Student: The target is prefoldin subunit 5-like isoform X1 from Pollicipes pollicipes: MGVWVVRSQHTSKMESQGSGKMQTIEIDKLNVQQLNQMRQQLDQEVGLFNDSLQQLKMAQQKFAESLDSVEQLTPEKSGKDILVPLTASMYVPGRLVDPEHVLVDVGTGYYLEKTTAGAREYFKRRIKFVTEQMEKLQTIGMEKQRLRDAIQETLEAKMHQLAAQQQAAQKAAS

The starting minibinder is: DEESEEEIKDIVEQIEEMRAILKDRLAQAIESGNPEDFDQALEEFREQMEIAMELIKQLIEALEEE

Computed backbone of the complex, before any changes:
């Protein structure tokens, strides 16, 4: 009764056209013990994926903070020593030359000149890239949750069916 | 930076492929009706979860580095 169809949001049209093979996992063929084992495994996997996605979101927020730091470089800070984000986790000493240029101290007496527009584009691109990867992983986690829920429904239905069969057998024996 | 992004993309692709392979293997084990095939597929699920957790840890570390 509880047939679970698995599909990916990103490739779902191809899989939904696939008839009755890999798309239709026949969880109705599993017994109560197998269903319970699978549910326990999926509960663990869903929890681990959700924890991992939250950690990735925290890393993404660090990129957003770096972008905000670059956007705060205004003309009144020209000629001042500042901390320049090179990555979400690494800030190096530098100096704003004008609104469009920053000198970055590379620690050897050598300075690299970078544009503020280039820095903004860099962090915006990194945020977009991380978001796209997180969405792929979130899709996997949601599919695991849906399978877990379908297994739970099938498990409950089989337990009711087993109880009804036991009652019927007892009545017939009387 | 581009090397870091390619590494992250490769990690996510490995996770996606691993999921697809495990889904197929589970479906085949259920279709066969052989309890030994189901037990083997479930054990492979457990092993692949450990690998996926290590890959995600590597992903997070790559994101926090340059």
């Amino acid at each position: 009764m509880g047939v679970w169809v698995v599909r990916s949001q990103h490739t779902s049209k191809m899989e939904s056209q696939g008839s009755g093979k890999m798309q239709t996992i026949e969880i109705d063929k599993l017994n109560v013990q197998q269903l319970n084992q699978m549910r326990q495994q999926l509960d663990q996997e869903v929890g681990l994926f959700n924890d991992s996605l939250q950690q990735l979101k925290m890393a993404q927020q660090k990129f957003a903070e770096s972008l905000d730091s670059v956007e705060q470089l205004t003309p009144e800070k020209s000629g001042k020593d500042i901390l320049v984000p090179l990555t979400a986790s690494m800030y190096v000493p530098g100096r704003l030359v004008d609104p469009e240029h920053v000198l970055v101290d590379v620690g050897t007496g050598y300075y690299l000149e970078k544009t503020t527009a280039g820095a903004r584009e860099y962090f915006k691109r990194r945020i977009k890239f991380v978001t796209e990867q997180m969405e792929k992983l979130q899709t996997i986690g949601m599919e695991k949750q849906r399978l877990r829920d379908a297994i739970q429904e099938t498990l409950e239905a089989k337990m009711h069916q087993l109880a009804a069969q036991q009652q019927a057998a007892q009545k017939a024996a009387s | 930076d581009e090397e870091s992004e390619e590494e992250i993309k490769d990690i996510v692709e490995q996770i996606e492929e691993m999921r697809a392979i495990l889904k197929d293997r589970l479906a085949q084990a259920i279709e066969s009706g052989n309890p030994e095939d189901f037990d083997q597929a479930l054990e492979e699920f457990r092993e692949q979860m450990e690998i996926a957790m290590e890959l995600i840890k590597q992903l997070i570390e790559a994101l926090e580095e340059e």

Tutor: Every structure and binding outcome here is a computer prediction, not a measurement.

Student: Is binding gained or reduced with I to F at position 15 and Q to H at position 28? Binder I15 rests against target F49 and L137; Q28 has no steady partner.

Tutor: Neither; predicted binding is about unchanged, so the start remains the incumbent. F15 meets target I140 instead, apparently trading one hydrophobic contact for another.

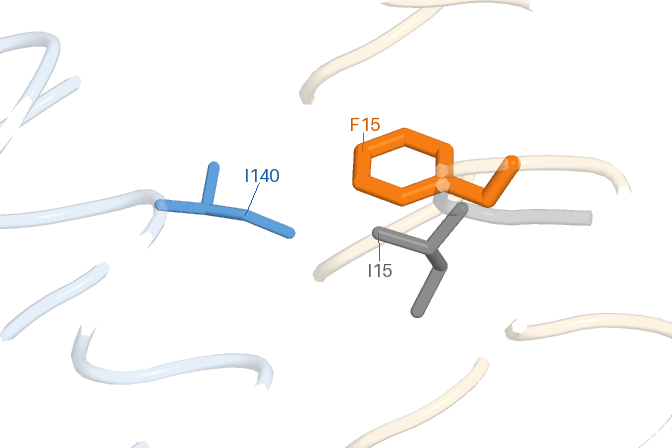
I to F at position 15 near target I140, with the old side chain gray, the new orange and the target blue. Dashes in these pictures mark polar contacts in a single prediction; the text follows the consensus of the predictions, so the two can differ.

Student: Could S to Y at position 4, E to D at 5 and I to E at 56 boost binding? S4 grazes target R126, E5 forms salt bridges with R125 and R126, and I56 touches S52.

Tutor: No, predicted binding falls sharply, leaving no reliable pose. Burying a charge at 56 is one possible cause.

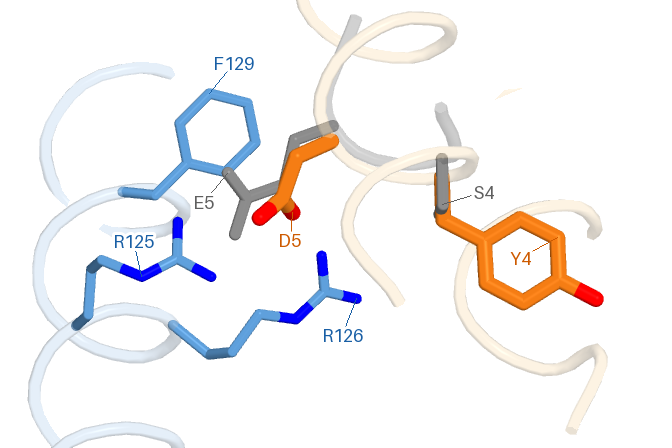
E to D at position 5 and S to Y at 4, near target R125, R126 and F129.

Student: Do D to N at position 24, A to V at 27 and I to P at 56 hurt or help? D24 has no steady partner, A27 brushes target I25, and I56 meets S52.

Tutor: They hurt badly in the prediction, and placement becomes uncertain. Proline probably disrupts the binder's second helix.

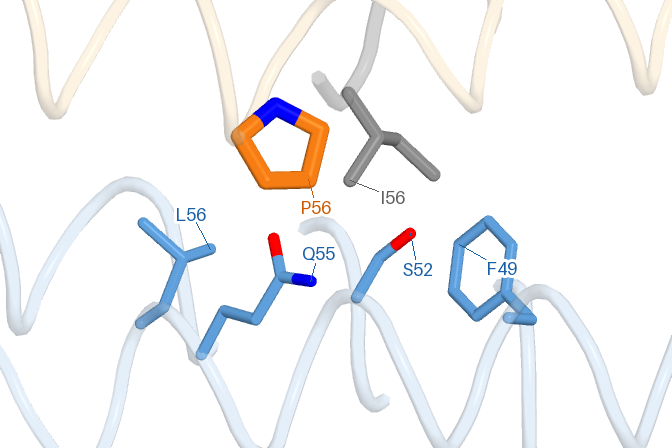
I to P at position 56, near target F49, S52 and L56.

Student: True or false: I to H at position 8, V to F at 12, L to N at 63 and E to Y at 64 favor binding. The originals touch target F129, Q133 and K136, V130, and S89, respectively.

Tutor: False; modelled binding is far weaker, without a dependable pose. Polar groups at 8 and 63 may spoil hydrophobic packing, or F12 may crowd it.

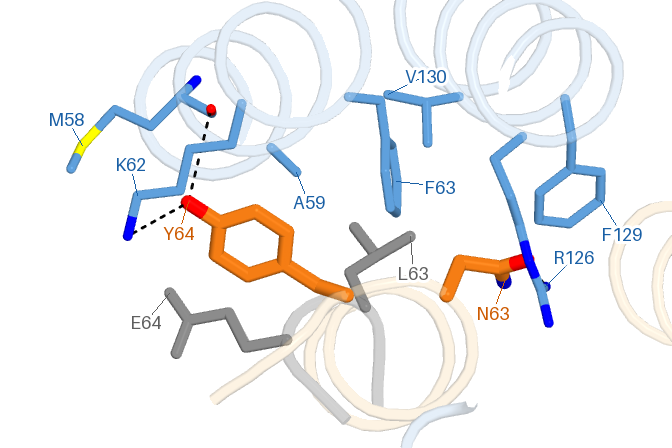
E to Y at position 64 and L to N at 63, near target F63 and V130.

Student: Imagine F to M at position 38 and E to K at 66. F38 lies against target L30 and Q34, while E66 skims L86 and T87. How would affinity compare?

Tutor: Predicted affinity is lower. The binder shifts, M38 only grazes those partners, and K66 hardly reaches target S89 and R126. Losing the ring's packing may contribute.

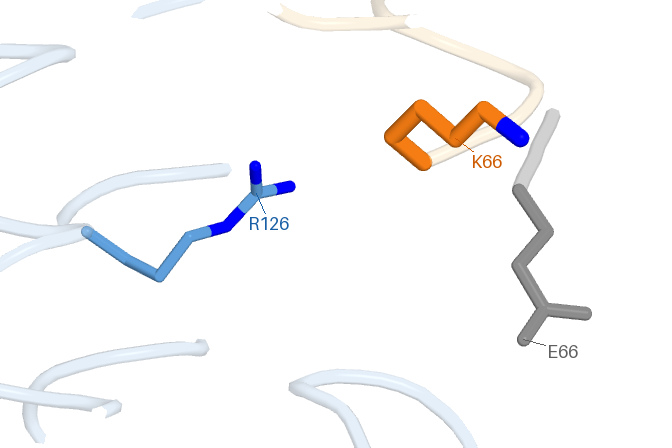
E to K at position 66, near target R126.

Student: Is binding gained or reduced with S to Q at position 4 and V to L at 12? S4 brushes target R126; V12 nestles against Q133 and K136.

Tutor: Greatly reduced, the prediction says, with no trustworthy pose. Position 12 may lack room for anything larger than valine.

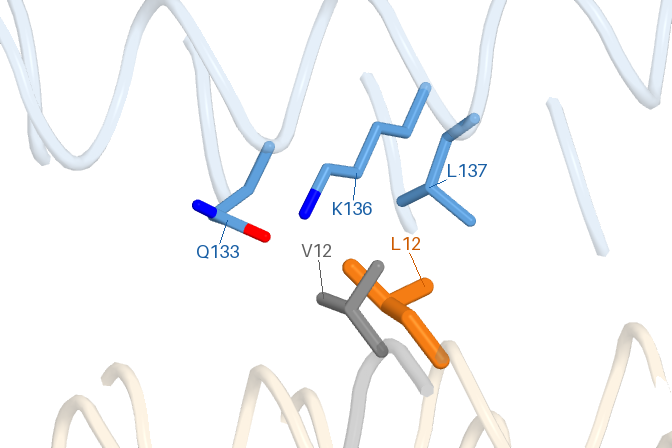
V to L at position 12, near target Q133, K136 and L137.

Student: Could E to K at position 5 and L to A at 63 boost binding? E5 pairs with target R125 and R126; L63 covers V130.

Tutor: No, expected binding drops steeply and no clear pose emerges. Lysine may repel the arginines, while alanine offers less hydrophobic surface.

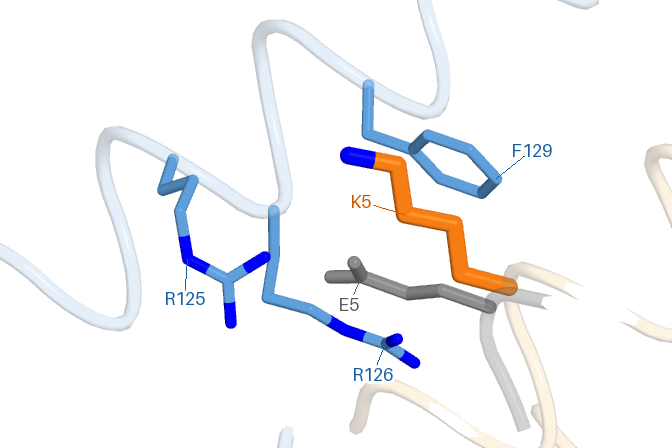
E to K at position 5, near target R125, R126 and F129.

Student: Say whether E to R at position 5 and F to R at 38 hurt or help. E5 faces those target arginines, and F38 faces L30 and Q34.

Tutor: They hurt predicted binding severely, leaving the pose unresolved. Charge repulsion and lost aromatic packing are both plausible.

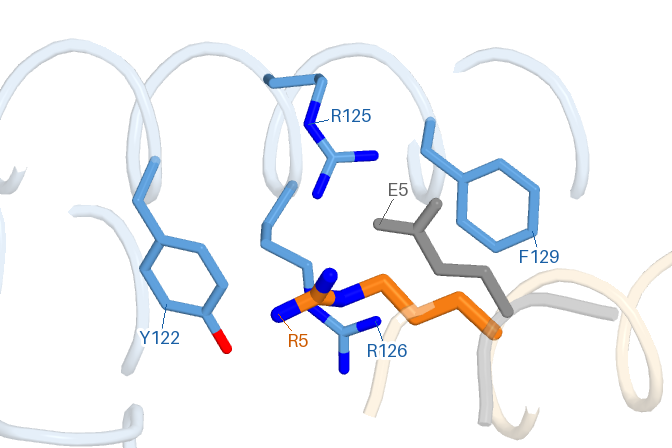
E to R at position 5, near target R125 and R126.

Student: True or false: E to R at position 5, I to M at 15, I to V at 30 and L to R at 63 favor binding. The originals contact the target arginines, F49 and L137, K29 and L30, and V130, respectively.

Tutor: False; computed binding is much worse, with no credible placement. I suspect the positive charges near the target's basic patch, though no mutation is isolated.

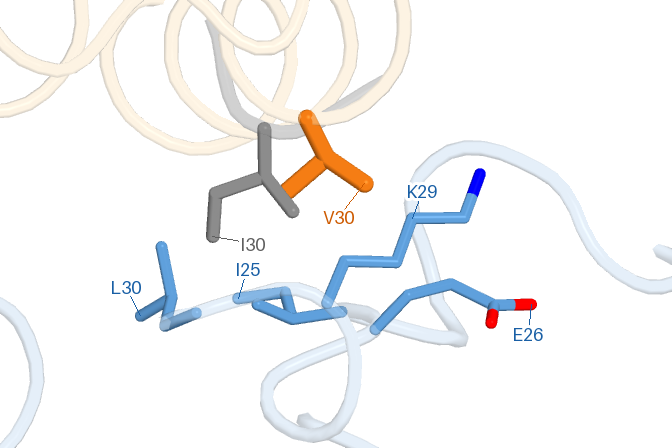
I to V at position 30, near target K29 and L30.

Student: How would affinity compare with A to E at position 20, L to M at 42 and M to Y at 49? A20 lacks a steady partner, L42 touches target Q37, and M49 touches Q44 and E45.

Tutor: Predicted affinity is higher, making this variant the incumbent. M42 spans target Q37, M38 and Q41, Y49 adds target L48, and E20 stays free. Broader packing along this target helix probably helps.

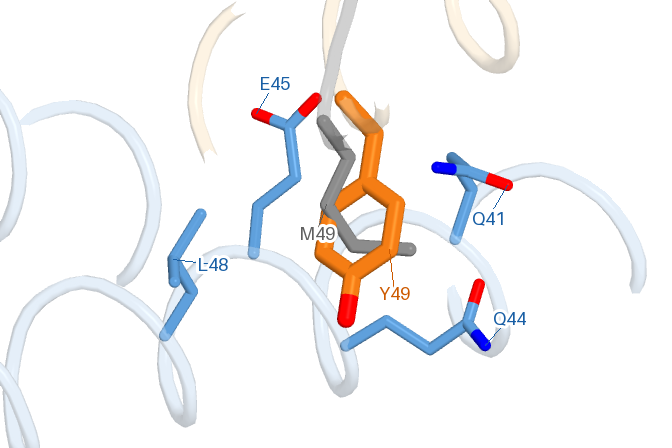
M to Y at position 49, near target Q44, E45 and L48.

Student: Is binding gained or reduced with F to A at position 45 and E to W at 66? F45 touches target Q41, L42 and E45; E66 meets R126 and makes a backbone hydrogen bond with T87.

Tutor: Gained, by prediction, and both mutations carry forward. A45 touches target Q41 and makes a backbone hydrogen bond there. W66 lies against target F63, R126 and F129. Either relieved crowding or aromatic packing could explain it.

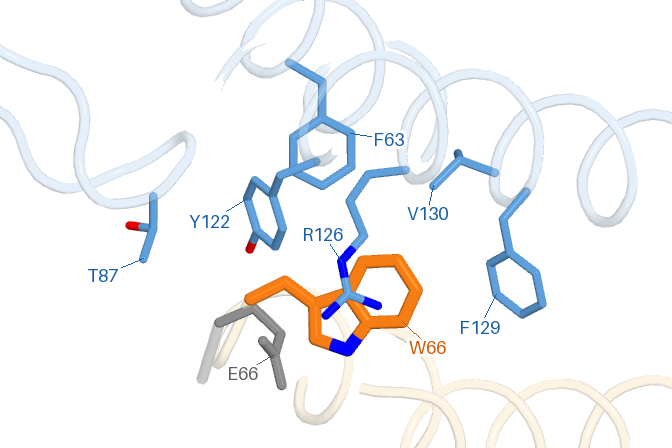
E to W at position 66, near target F63, R126 and F129.

Student: Could D to S at position 1, K to E at 9 and W to D at 66 boost binding? D1 grazes target R126, K9 touches F129, and W66 occupies that aromatic patch.

Tutor: No, predicted binding stays level, and the incumbent stands. The binder shifts and D66 makes a backbone hydrogen bond with target Y122. New contacts may offset the lost ring.

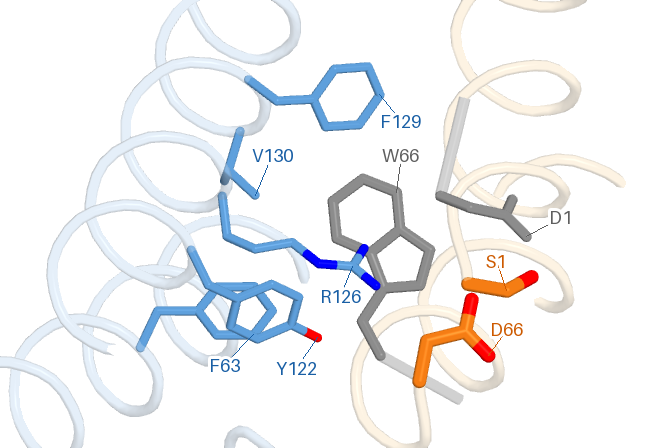
W to D at position 66 and D to S at 1, near target Y122 and R126.

Student: Do K to E at position 9, R to H at 19, K to L at 23 and L to I at 63 hurt or help? K9 touches target F129, R19 touches I140, K23 pairs with E143, and L63 now only skims L56 and V130.

Tutor: They help predicted binding, giving a new incumbent. H19 hydrogen bonds to target E143 and K144, L23 meets W4, and I63 settles against V130. Together these may outweigh the lost salt bridge.

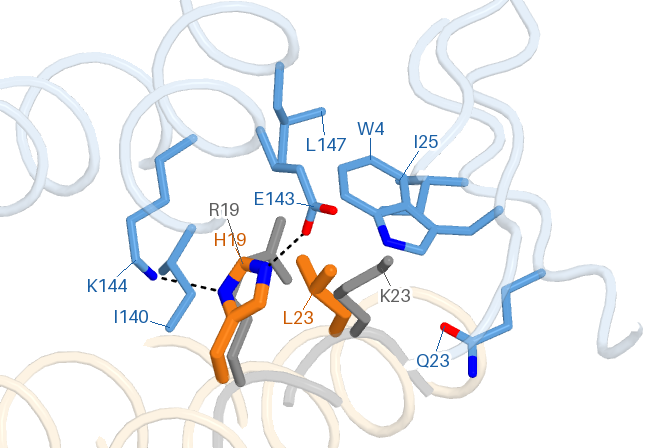
R to H at position 19 and K to L at 23, near target W4, E143 and K144.

Student: True or false: E to G at position 13, L to T at 23 and W to D at 66 favor binding. E13 has no steady partner, L23 touches target W4, and W66 covers F63, R126 and F129.

Tutor: False; modelled binding hardly moves, so the incumbent stays. T23 meets target Q23 and D66 makes little contact. A regained salt bridge from binder E5 to target R126 may compensate.

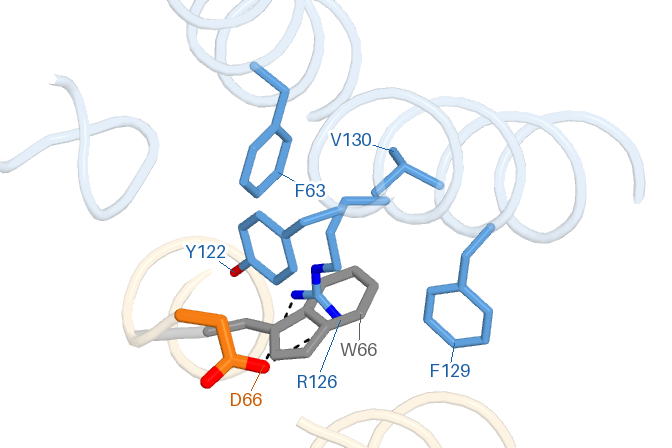
W to D at position 66, near target F63, R126 and F129.

Student: Imagine D to L at position 1, E to D at 20, R to K at 46 and I to V at 60. D1 and R46 graze target R126 and Q41, E20 sits near like-charged E143, and I60 touches Q55 and L56. How would affinity compare?

Tutor: Predicted affinity is comparable, and nothing carries forward. D20 hydrogen bonds to target S8 while V60 loses L56, perhaps an even trade.

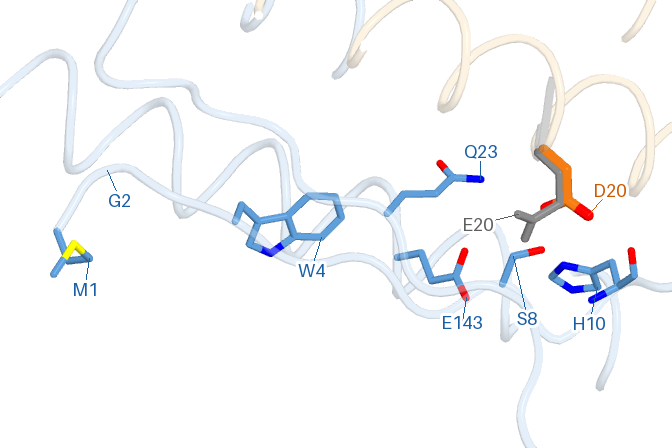
E to D at position 20, near target S8 and E143.

Student: Is binding gained or reduced with E to M at position 5 and E to R at 20? E5 contacts target R125 and F129; E20 neighbors E143.

Tutor: Neither; expected binding matches the incumbent, which remains. M5 keeps target F129, and R20 brushes M1 and W4. The salt bridge seems dispensable here, unless relieved repulsion at 20 masks its loss.

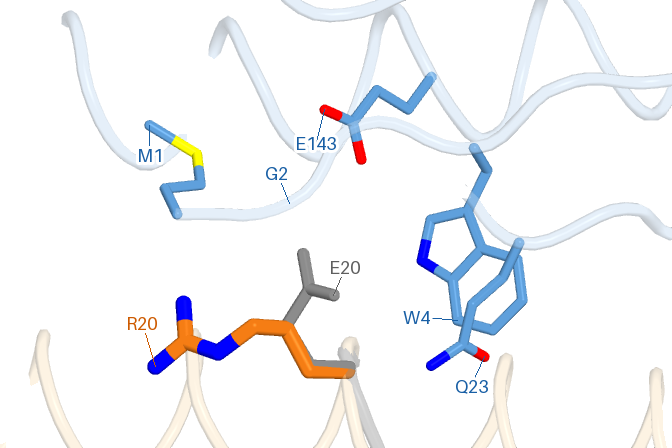
E to R at position 20, near target M1, W4 and E143.

Student: Could H to W at position 19, E to Y at 20, I to Y at 30 and A to N at 45 boost binding? H19 bonds to target E143 and K144, E20 neighbors E143, I30 touches E26, K29 and L30, and A45 meets Q41.

Tutor: No, predicted binding is far weaker. All four newcomers form hydrogen bonds, so the contacts explain this poorly. Added bulk may unseat the binder, since I8 loses target Q133 and I63 loses V130.

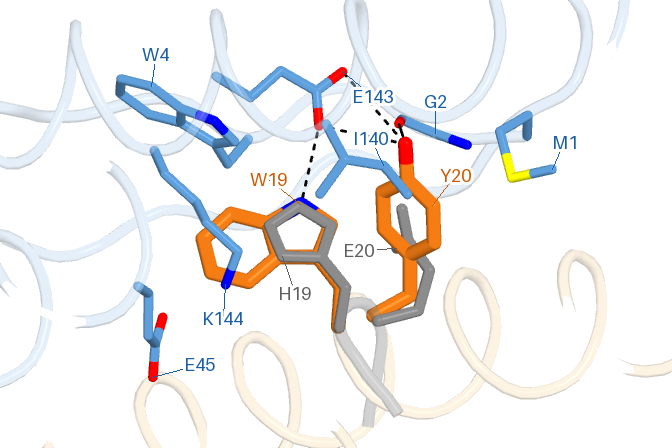
H to W at position 19 and E to Y at 20, near target M1, I140 and E143.

Student: Do E to D at positions 5 and 20, F to M at 38 and I to V at 56 hurt or help? E5 pairs with target R125, E20 neighbors E143, F38 touches L30 and Q34, and I56 touches L48 and S52.

Tutor: Neither, in the prediction. D5 pairs with target R126, binder M38 adds target M38, and V56 retains S52. These conservative mutations seem to preserve enough of the interface.

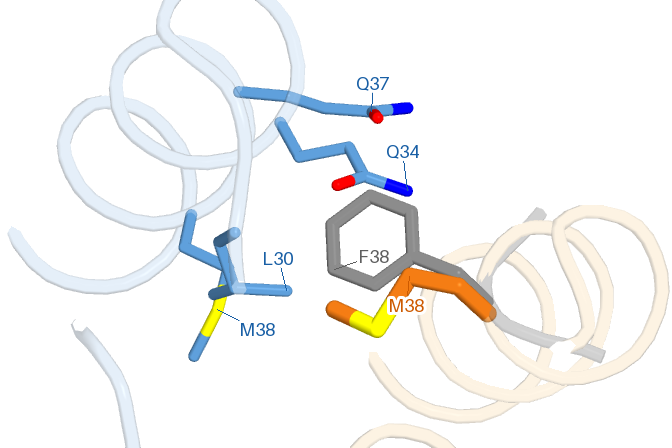
F to M at position 38, near target L30, Q34 and M38.

Student: Which design is best overall?

Tutor: The incumbent, carrying E9, H19, E20, L23, M42, A45, Y49, I63 and W66. It is predicted to bind far better than the start, with a confidently modelled interface: DEESEEEIEDIVEQIEEMHEILLDRLAQAIESGNPEDFDQAMEEAREQYEIAMELIKQLIEAIEEW

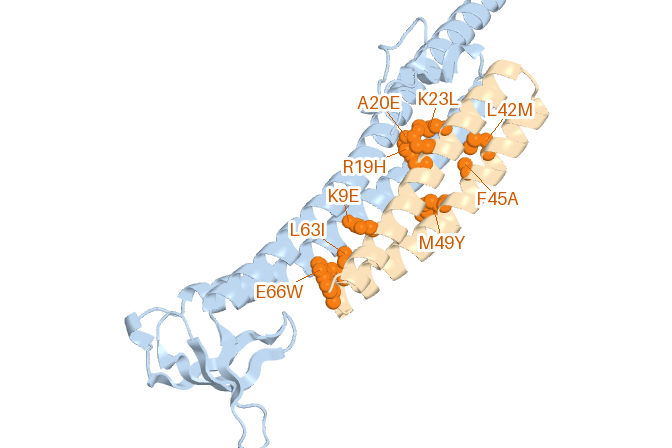
The final complex, target pale blue and binder pale orange, with side chains that differ from the start as orange spheres.

Student: What does this target want from a binder?

Tutor: The predictions favor two helices with snug, largely hydrophobic packing. On the first, I8, V12 and I15 meet target F129, Q133 and L137, H19 supplies hydrogen bonds to E143 and K144, and L23 covers W4. On the second, they favor flexible M42, small A45 and aromatic Y49 along target M38 to L48, then aliphatic side chains at 56 and 63. The gains come in groups, so individual credit is uncertain. W66 suits the patch around target F63, yet variants with aspartate there hold level.

Position 5 accepts an acid or methionine beside the target arginines. The predictions argue against positive charge there, larger residues at 12, charge or proline at 56, polar residues at 63, and enlarging 19, 20, 30 and 45 together, though each warning comes from variants with several mutations.